# Substitutions in an 88-residue minibinder against a bacterial phosphoesterase

Target, a bacterial phosphoesterase (possibly one domain of it): MRRSVYALWQEAKKKEDSYPQEEEASPKRQTQEEEKITVLVLSDTHIGQKLSWFPDEVLRYLDRVDAIIHAGDFTSEKAHNFLAGIGLPFFAVRGNMDTPSIKETLPEKRIVTLGGVKIAITHGWGAPWGIEKKVYSFLERQKPDIIIFGHSHKPLKKQIGKIQLFNPGAVCGEFSSRRRSFGLLTISSGKAKFDFVKF
Starting minibinder, 88 residues: MSEEEILRITYEELRKLPLEEQVKVANEGRKILGDEFPIYFKFLPGNRVRIIVQEGDNVKFYNLEPDSEEYQRFLKLVVEAMQEVLKQ

Structure prediction before any mutation:
């Protein structure tokens, strides 16, 4: 019968007090890059409508990020469940084009704190121009550091008051240019930086 | 086989797990050890481990240094969780 790793671990547990752990200092190579938290920020993927699946440009980040945010319009349950099953913190809101099942399970807005940064998430609604002012008014009373939204398919960085607003753009593409994008939010020491990945 | 050898072998195996398998180990750990087991972990350069702990809507990230008490305790708990996954 093959000896299991669990049995070996149990034996090591029984001997824990017989050999003191060396308290030698860890390597002092902890760089600021190693302290950074990276969040994958997606919106408007429209899987099963405009795309057959997530592009490789997105998939390559799944083992390089620490959390996933999706600002709505998946638009398939399969796409939603794929991201939810990755095993990372996953925060999502419903979009206007999402299926009834997704709309029933996902909120219109969500407030989360990741690495000390307070993030408010909503999809947005109505006409795409001027949408950042609408989502600001909707969420500013929550006093977030960051608002993430979608709907317009247009990547945007804007500050209103003390709040940074980010739209990662659409993974499926902008309406006119069809340029695709998503975002990477890097958090370090309670500060955040948002970068676009355009493809 | 010594405790140090067991932990070293287990650590090397854990570092090579695909993301899906790491998720299974984390889920099993939470079934065995309660909600204080991290929802996810990953290996960093320098034999460090990042763990992700969720407290409601607040997510905290920790980097565990090699040979710290927290690191060693975490690895022992992950070994237990991994074994439960492998019993399948």
């Amino acid at each position: 019968m093959r000896r299991s790793v669990y049995a070996l671990w149990q034996e090591a547990k029984k001997k824990e007090d017989s050999y003191p752990q060396e308290e030698e200092a860890s390597p002092k190579r902890q760089t600021q890059e190693e302290e950074k938290i990276t969040v994958l920020v997606l919106s408007d993927t429209h899987i099963g409508q405009k795309l057959s699946w997530f592009p490789d440009e997105v998939l390559r980040y799944l083992d390089r990020v620490d959390a996933i945010i999706h600002a709505g319009d998946f638009t398939s349950e399969k796409a939603h469940n794929f991201l939810a099953g990755i095993g990372l913190p996953f925060f999502a809101v419903r979009g206007n084009m999402d299926t009834p099942s997704i709309k029933e399970t996902l909120p219109e807005k969500r407030i989360v704190t990741l690495g000390g940064v307070k993030i408010a998430i909503t999809h947005g609604w109505g006409a795409p121009w001027g949408i950042e002012k609408k989502v600001y008014s909707f969420l500013e009373r929550q006093k977030p550091d960051i608002i993430i939204f979608g709907h317009s398919h247009k990547p945007l960085k804007k500050q209103i008051g003390k709040i940074q607003l980010f739209n990662p753009g659409a993974v499926c593409g902008e309406f006119s240019s069809r340029r695709r994008s998503f975002g990477l939010l890097t958090i370090s020491s309670g500060k955040a930086k948002f970068d676009f990945v355009k493809f | 086989m010594s405790e140090e050898e067991i932990l070293r072998i287990t650590y090397e195996e854990l570092r090579k797990l695909p993301l899906e398998e790491q998720v299974k180990v984390a889920n099993e750990g939470r079934k065995i050890l309660g909600d204080e087991f991290p929802i996810y972990f990953k290996f960093l350069p320098g034999n460090r481990v990042r763990i992700i702990v969720q407290e409601g809507d607040n997510v905290k990230f920790y980097n565990l240094e090699p040979d710290s008490e927290e690191y060693q305790r975490f690895l022992k708990l992950v070994v237990e969780a991994m074994q439960e996954v492998l019993k399948q």

The starting binder set a three-stranded sheet against the target. On strand 1, Y40 lay against target G87 and L88, and K42 formed a salt bridge with target D66. On strand 2, R48 paired with target E34, R50 with target D66, and I52 sat against target D66 and P89. On strand 3, V59 and F61 covered a greasy patch that included target F91 and L114. The site therefore mixed acidic residues with apolar ones.

All of this, poses and binding outcomes alike, came from a model's computation; nothing was measured. Each round tested two substitutions together on the incumbent, the best design so far.

## 1. I39L and R50S

I39, on strand 1, had no steady contact with the target. R50, in the middle of strand 2, did a lot: its side chain hydrogen-bonded to the backbone of target E34 and K36, lay against I37, and formed a salt bridge with D66.

Mutation: I39L + R50S | predicted binding call: greatly weakened relative to the incumbent, which stayed in place.

The model could not settle on a reliable pose, so there are no new contacts to read. Serine is short and uncharged, so losing the D66 salt bridge is a plausible cause, though I39L was changed too.

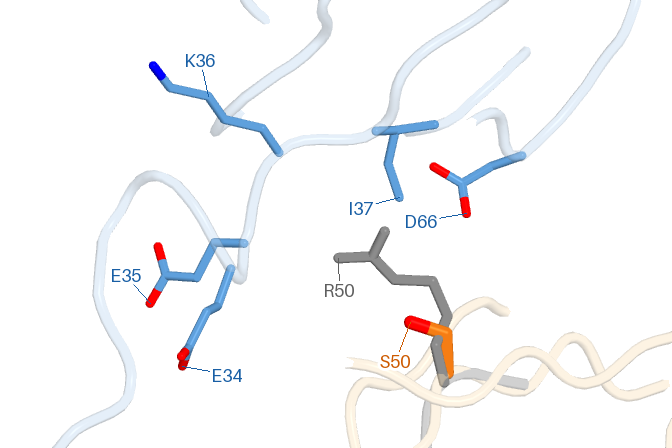
R50S, with the variant laid onto the earlier design's pose: old side chain gray, new one orange, and target residues E34, E35, K36, I37 and D66 blue. Here and below, any dashes link polar atoms that lie close in one sampled model; the text goes by what most predictions agree on, which may be fewer bonds.

## 2. E65H and V85L

E65, in a loop, made only slight contact with target S26 and Q30. V85, on helix 4, had no steady contact.

The E65H + V85L variant's predicted grip on the target was far tighter than before, and it became the incumbent.

Neither new side chain held a steady contact of its own. Instead the whole pose shifted, bringing binder F37 against target V5, and binder I39 and V53 against target W9. That added apolar contact probably helped, but the contacts don't show how the two substitutions caused the shift, or which one mattered.

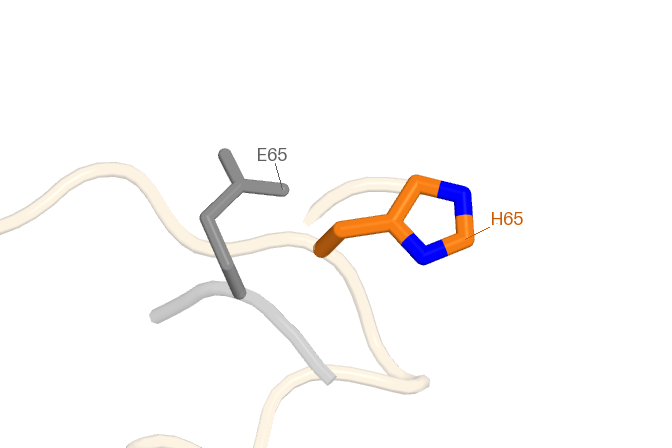
E65H, with the old binder laid onto the new pose; no target residue is close enough to be drawn.

## 3. K42R and L64Y

K42, on strand 1, paired with target D66 and hydrogen-bonded to the backbone of V65. L64, on strand 3, only grazed target E23.

Bottom line on K42R + L64Y: improved binding, by the model's prediction. The pair was carried forward.

R42 kept the D66 salt bridge, hydrogen-bonded to the backbone of target D63 as well as V65, and lay against V65, D66 and L88. Y64 found no steady partner. Elsewhere, binder E55 gained a hydrogen bond to target W9, and F74 came to rest on that same tryptophan. Arginine's larger charged group can make more polar contacts than lysine's, which may be part of the gain.

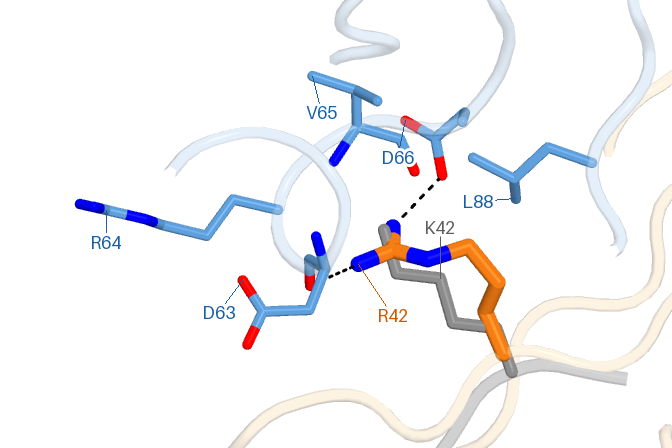
K42R, with target residues D63, R64, V65, D66 and L88.

## 4. I39V and I51V

Since the pose shift, I39 had been resting on target W9. I51, on strand 2, had no steady target contact.

From what the model said, I39V + I51V likely had no real effect on binding, and the incumbent stayed.

V39 still sat on W9, and V51 still touched nothing steadily. Binder R42 gained contact with target R64, while E55 lost its hydrogen bond to W9. Valine is only slightly smaller than isoleucine and just as apolar, which fits the flat result.

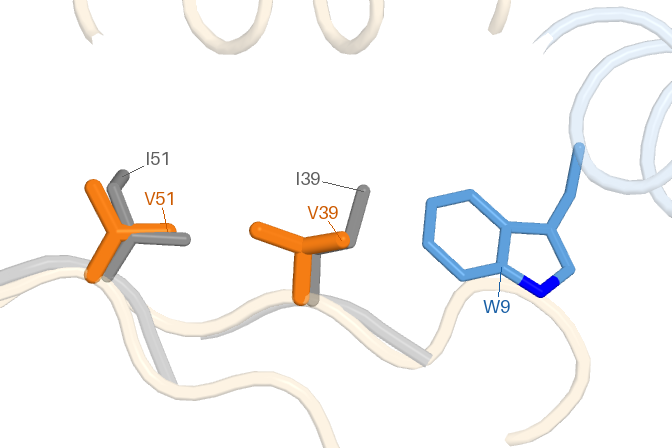
I39V and I51V, with target residue W9.

## 5. L33I and I39V

L33, on helix 3, made slight contact with target V5. I39 again started out against W9.

L33I + I39V / the target: no appreciable effect predicted. The incumbent was kept.

I33 sat more firmly on V5, binder E36 also came up against V5, and V39 held on to W9. These were swaps between similar apolar side chains, so a small effect is unsurprising.

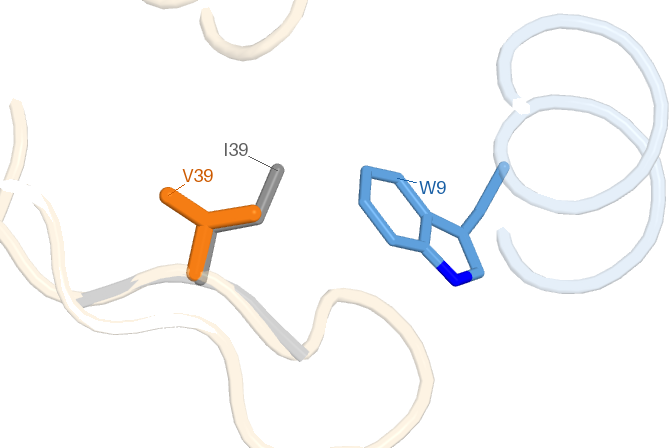
I39V, with target residue W9.

## 6. Y40E and R50Y

Y40, on strand 1, covered target G87, L88 and P89. R50 still had its salt bridge to D66, its hydrogen bonds to the E34 and K36 backbone, and its contact with I37.

Mutation: Y40E + R50Y | predicted binding call: weakened by a wide margin relative to the incumbent, which was retained.

No trustworthy pose came back. Together the substitutions took an aromatic ring off an apolar loop and a positive charge away from an acidic residue. Either loss could hurt, and this round can't separate them.

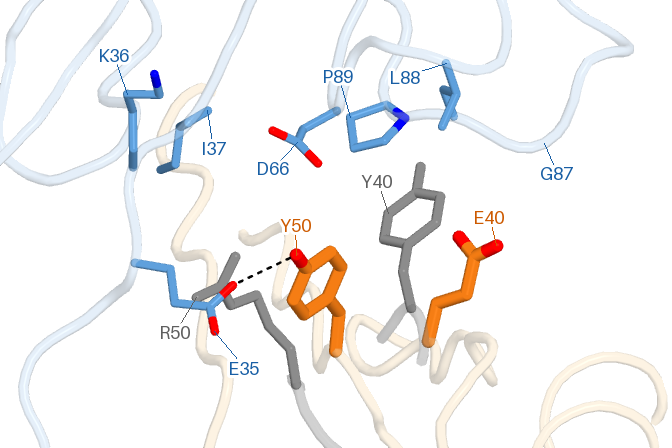
R50Y and Y40E, with target residues E35, K36, I37, D66, G87, L88 and P89.

## 7. L33I and K87E

L33 had its slight contact with target V5. K87, near the end of helix 4, used its backbone, not its side chain, to hydrogen-bond to target R2.

The L33I + K87E variant's predicted grip on the target was about as tight as before, so the incumbent stood.

I33 again settled on V5, while E87 had no steady contact. The lost hydrogen bond evidently carried little weight in the prediction, unless the new V5 contact made up for it.

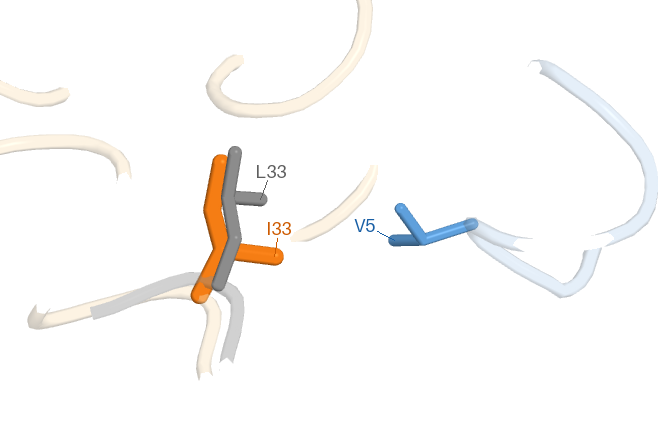
L33I, with target residue V5.

## 8. E36L and E69R

E36, in the loop before strand 1, lightly touched target V5 and Y6. E69, on helix 4, touched nothing steadily.

Bottom line on E36L + E69R: predicted binding essentially unaffected. The incumbent did not change.

L36 only brushed Y6, R69 remained without a partner, and binder F74 lost its contact with W9. Both positions had little contact to lose, which probably explains the small effect.

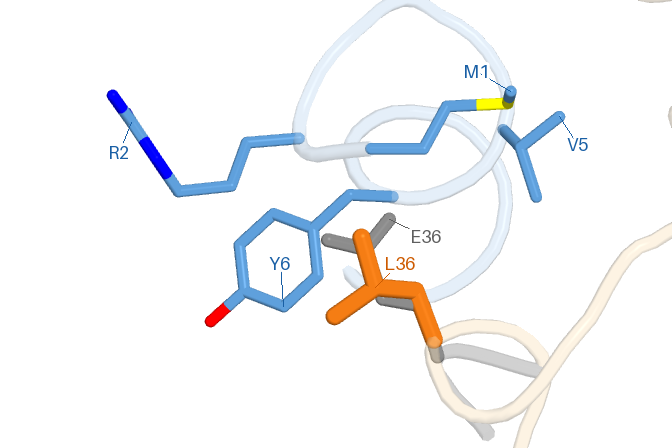
E36L, with target residues M1, R2, V5 and Y6.

## 9. R42K and N63D

R42 held target D66 by a salt bridge, reached the backbone of D63 and V65, and touched L88. N63, on strand 3, hydrogen-bonded through its side chain to the backbone of target E34.

From what the model said, R42K + N63D likely had little or no effect on binding. The incumbent remained.

K42 kept the D66 salt bridge and the V65 hydrogen bond but lost the one to D63. D63 of the binder put a negative charge near target E35, and binder R50 lost its hydrogen bond to the E34 backbone. Those losses would suggest a penalty, and the contacts don't explain why none was predicted.

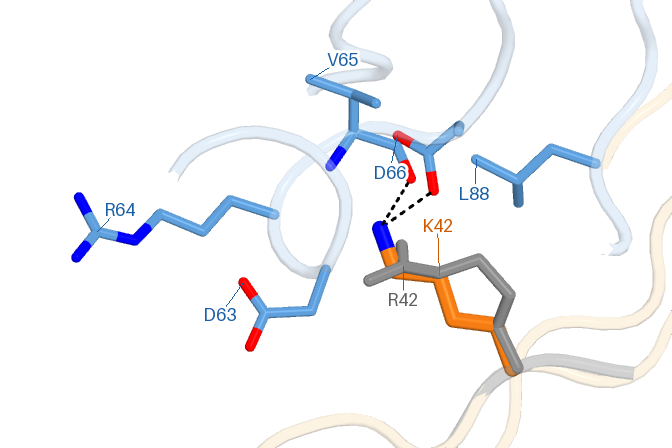
R42K, with target residues D63, R64, V65, D66 and L88.

## 10. F61T and E84Q

F61, on strand 3, lay across target I37, D66, L114 and G115. E84, on helix 4, had slight contact with target R3 and L8.

F61T + E84Q / the target: strongly unfavorable, as predicted. The incumbent stayed.

T61 reached only I37, while Q84 sat more firmly on L8. Binder R50 also lost contact with I37, and E55 with K13. Threonine is much smaller than phenylalanine and has no ring, so it likely left the apolar patch poorly covered.

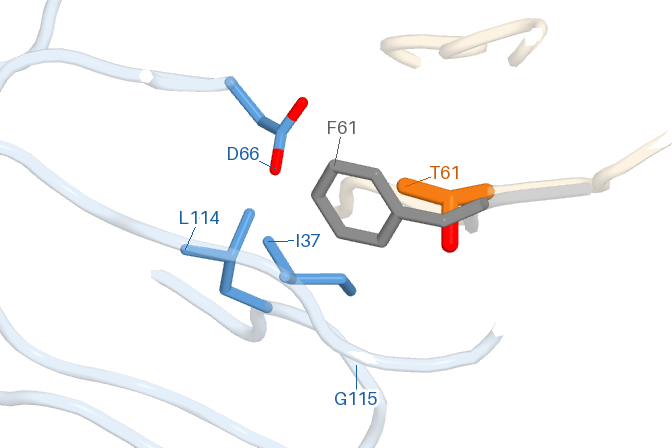
F61T, with target residues I37, D66, L114 and G115.

## 11. E36I and V59K

E36 had its light contact with V5 and Y6. V59, on strand 3, lay against target F91 and L114, and its backbone hydrogen-bonded with the backbone of T113 and G115.

Mutation: E36I + V59K | predicted binding call: severely weakened relative to the incumbent, which was kept.

The model gave no dependable pose. The likelier culprit is V59K, which would put a charged side chain against apolar F91 and L114, but the round doesn't isolate it.

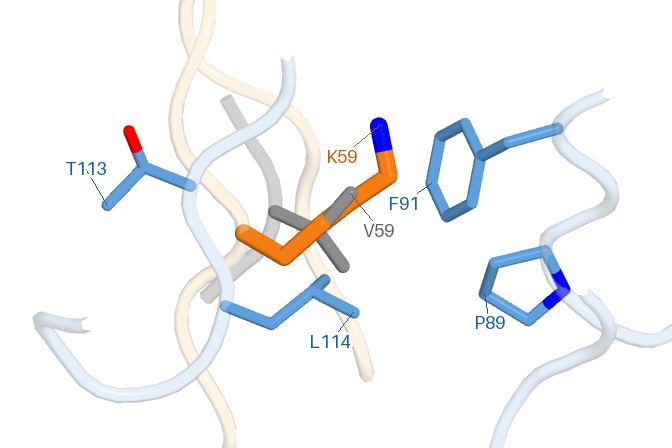
V59K, with target residues P89, F91, T113 and L114.

## 12. P38V and R48H

P38, in the loop leading into strand 1, rested on target W9. R48, on strand 2, formed a salt bridge with target E34.

The P38V + R48H variant's predicted grip on the target was looser than before, and the incumbent held.

V38 moved to target Y6, and H48 had no steady contact, although binder L85 gained one with R2. Histidine is shorter than arginine and often uncharged, so the lost E34 salt bridge may account for some of the drop.

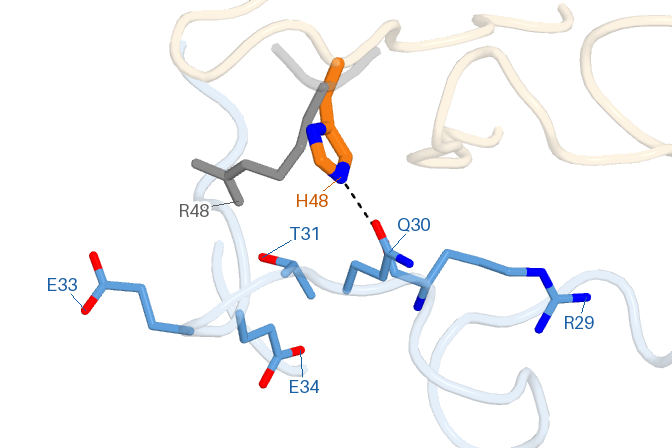
R48H, with target residues R29, Q30, T31, E33 and E34.

## 13. E55P and D57S

E55, on strand 2, hydrogen-bonded to target W9 and formed a salt bridge with K13. D57, in the next loop, paired with target R110, touched I111 and V112, and shared a backbone hydrogen bond with T113.

Bottom line on E55P + D57S: poorer binding, in the model's estimate. The incumbent stayed put.

P55 still touched W9, and S57 kept only the T113 hydrogen bond. Several neighboring contacts also went, including those of binder F74 with W9 and F61 with D66. Both substitutions removed a negative charge that had faced a basic target residue, which likely contributed.

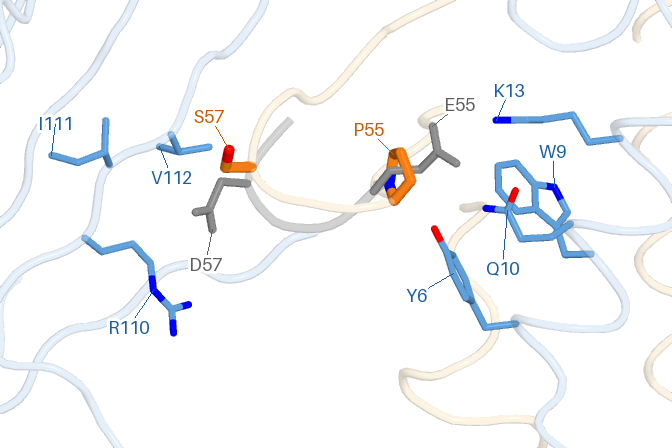
D57S and E55P, with target residues Y6, W9, Q10, K13, R110, I111 and V112.

## 14. Y40Q and L77K

Y40 covered G87, L88 and P89. L77, on helix 4, nestled against target L8, W9 and A12.

From what the model said, Y40Q + L77K likely diminished binding severely. The incumbent was unchanged.

Q40 made only slight contact with the loop, and K77 kept W9 alone. The pose shifted: binder R48 and R50 now paired with target E35, and R50 lost its contact with D66. Polar side chains had replaced apolar contact at two places, a reasonable explanation for the loss.

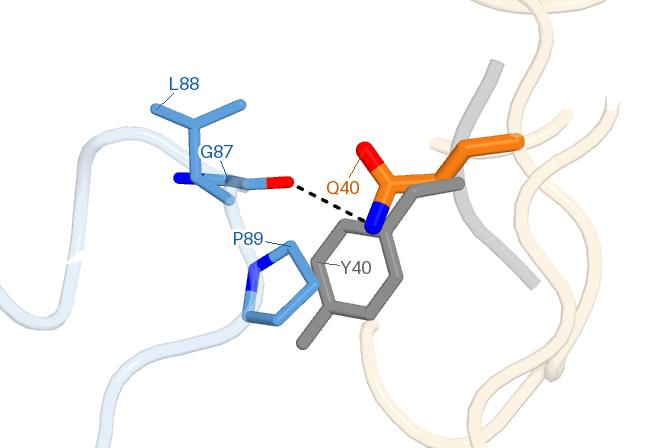
Y40Q, with target residues G87, L88 and P89.

## 15. I52W and D67N

I52, on strand 2, sat on target D66 and P89. D67, in a loop, had no steady contact.

I52W + D67N / the target: markedly unfavorable in the prediction. The incumbent stayed.

W52 spread over G87, L88 and P89, the pose shifted, and binder Y40 lost all three of those residues. N67 still touched nothing steadily. Tryptophan is far bulkier than isoleucine, and it probably took Y40's place instead of adding to it.

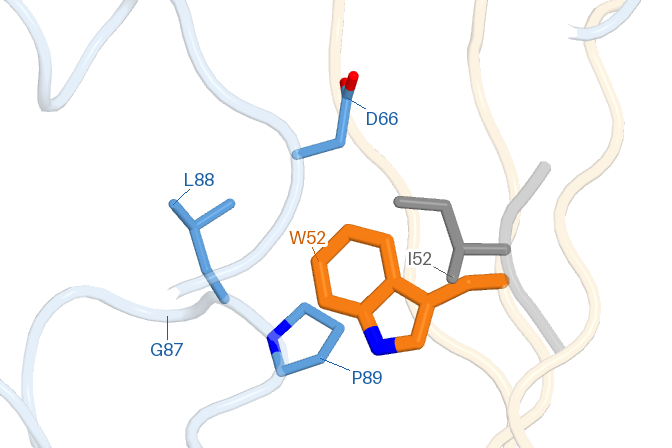
I52W, with target residues D66, G87, L88 and P89.

## 16. R50H and Q88S

R50 had its full set of contacts with E34, K36, I37 and D66. Q88, at the binder's C-terminus, lightly touched target R2 and R3.

Mutation: R50H + Q88S | predicted binding call: heavily weakened relative to the incumbent, which stayed.

H50 kept one hydrogen bond to D66 and lost the rest, while S88 settled on R2. Histidine's shorter side chain and weaker positive charge likely could not replace arginine's.

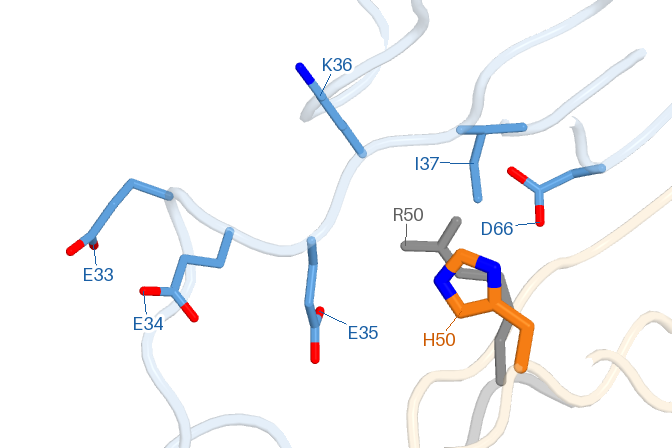
R50H, with target residues E33, E34, E35, K36, I37 and D66.

## What this target wants from a binder

The best design overall was the incumbent from round 3, which carried E65H, V85L, K42R and L64Y. Its binding was predicted to be far stronger than the starting design's.

Final design: MSEEEILRITYEELRKLPLEEQVKVANEGRKILGDEFPIYFRFLPGNRVRIIVQEGDNVKFYNYHPDSEEYQRFLKLVVEAMQELLKQ

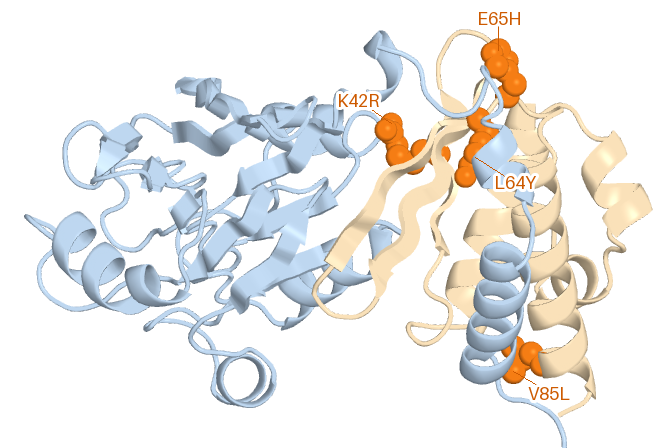
The whole final complex, target pale blue and binder pale orange, with the side chains that differ from the start as orange spheres.

The predictions favor a positive charge facing the target's acidic residues. Position 50 looks the most demanding: serine, tyrosine and histidine each came with a large predicted loss, always alongside a second substitution. Position 42 was more forgiving, since lysine in place of arginine cost nothing noticeable when paired with N63D. Arginine at 48, facing E34, also looks worth keeping.

They also favor an aromatic ring at 40 over target G87, L88 and P89, a moderate apolar side chain at 52 beside it, and apolar cover from V59 and F61 around F91, L114 and I37. L77 appears to do similar work against L8, W9 and A12. Acidic side chains at 55 and 57 suit target K13 and R110.

What to avoid, by the same predictions, is polar or charged replacements in the apolar patches, loss of the arginine at 50, and excess bulk at 52. Isoleucine and valine seem interchangeable at 39, and positions 33 and 36 tolerated the apolar swaps in rounds 5, 7 and 8. Because every round changed two residues, each of these lessons is a strong hint at most, not an isolated effect.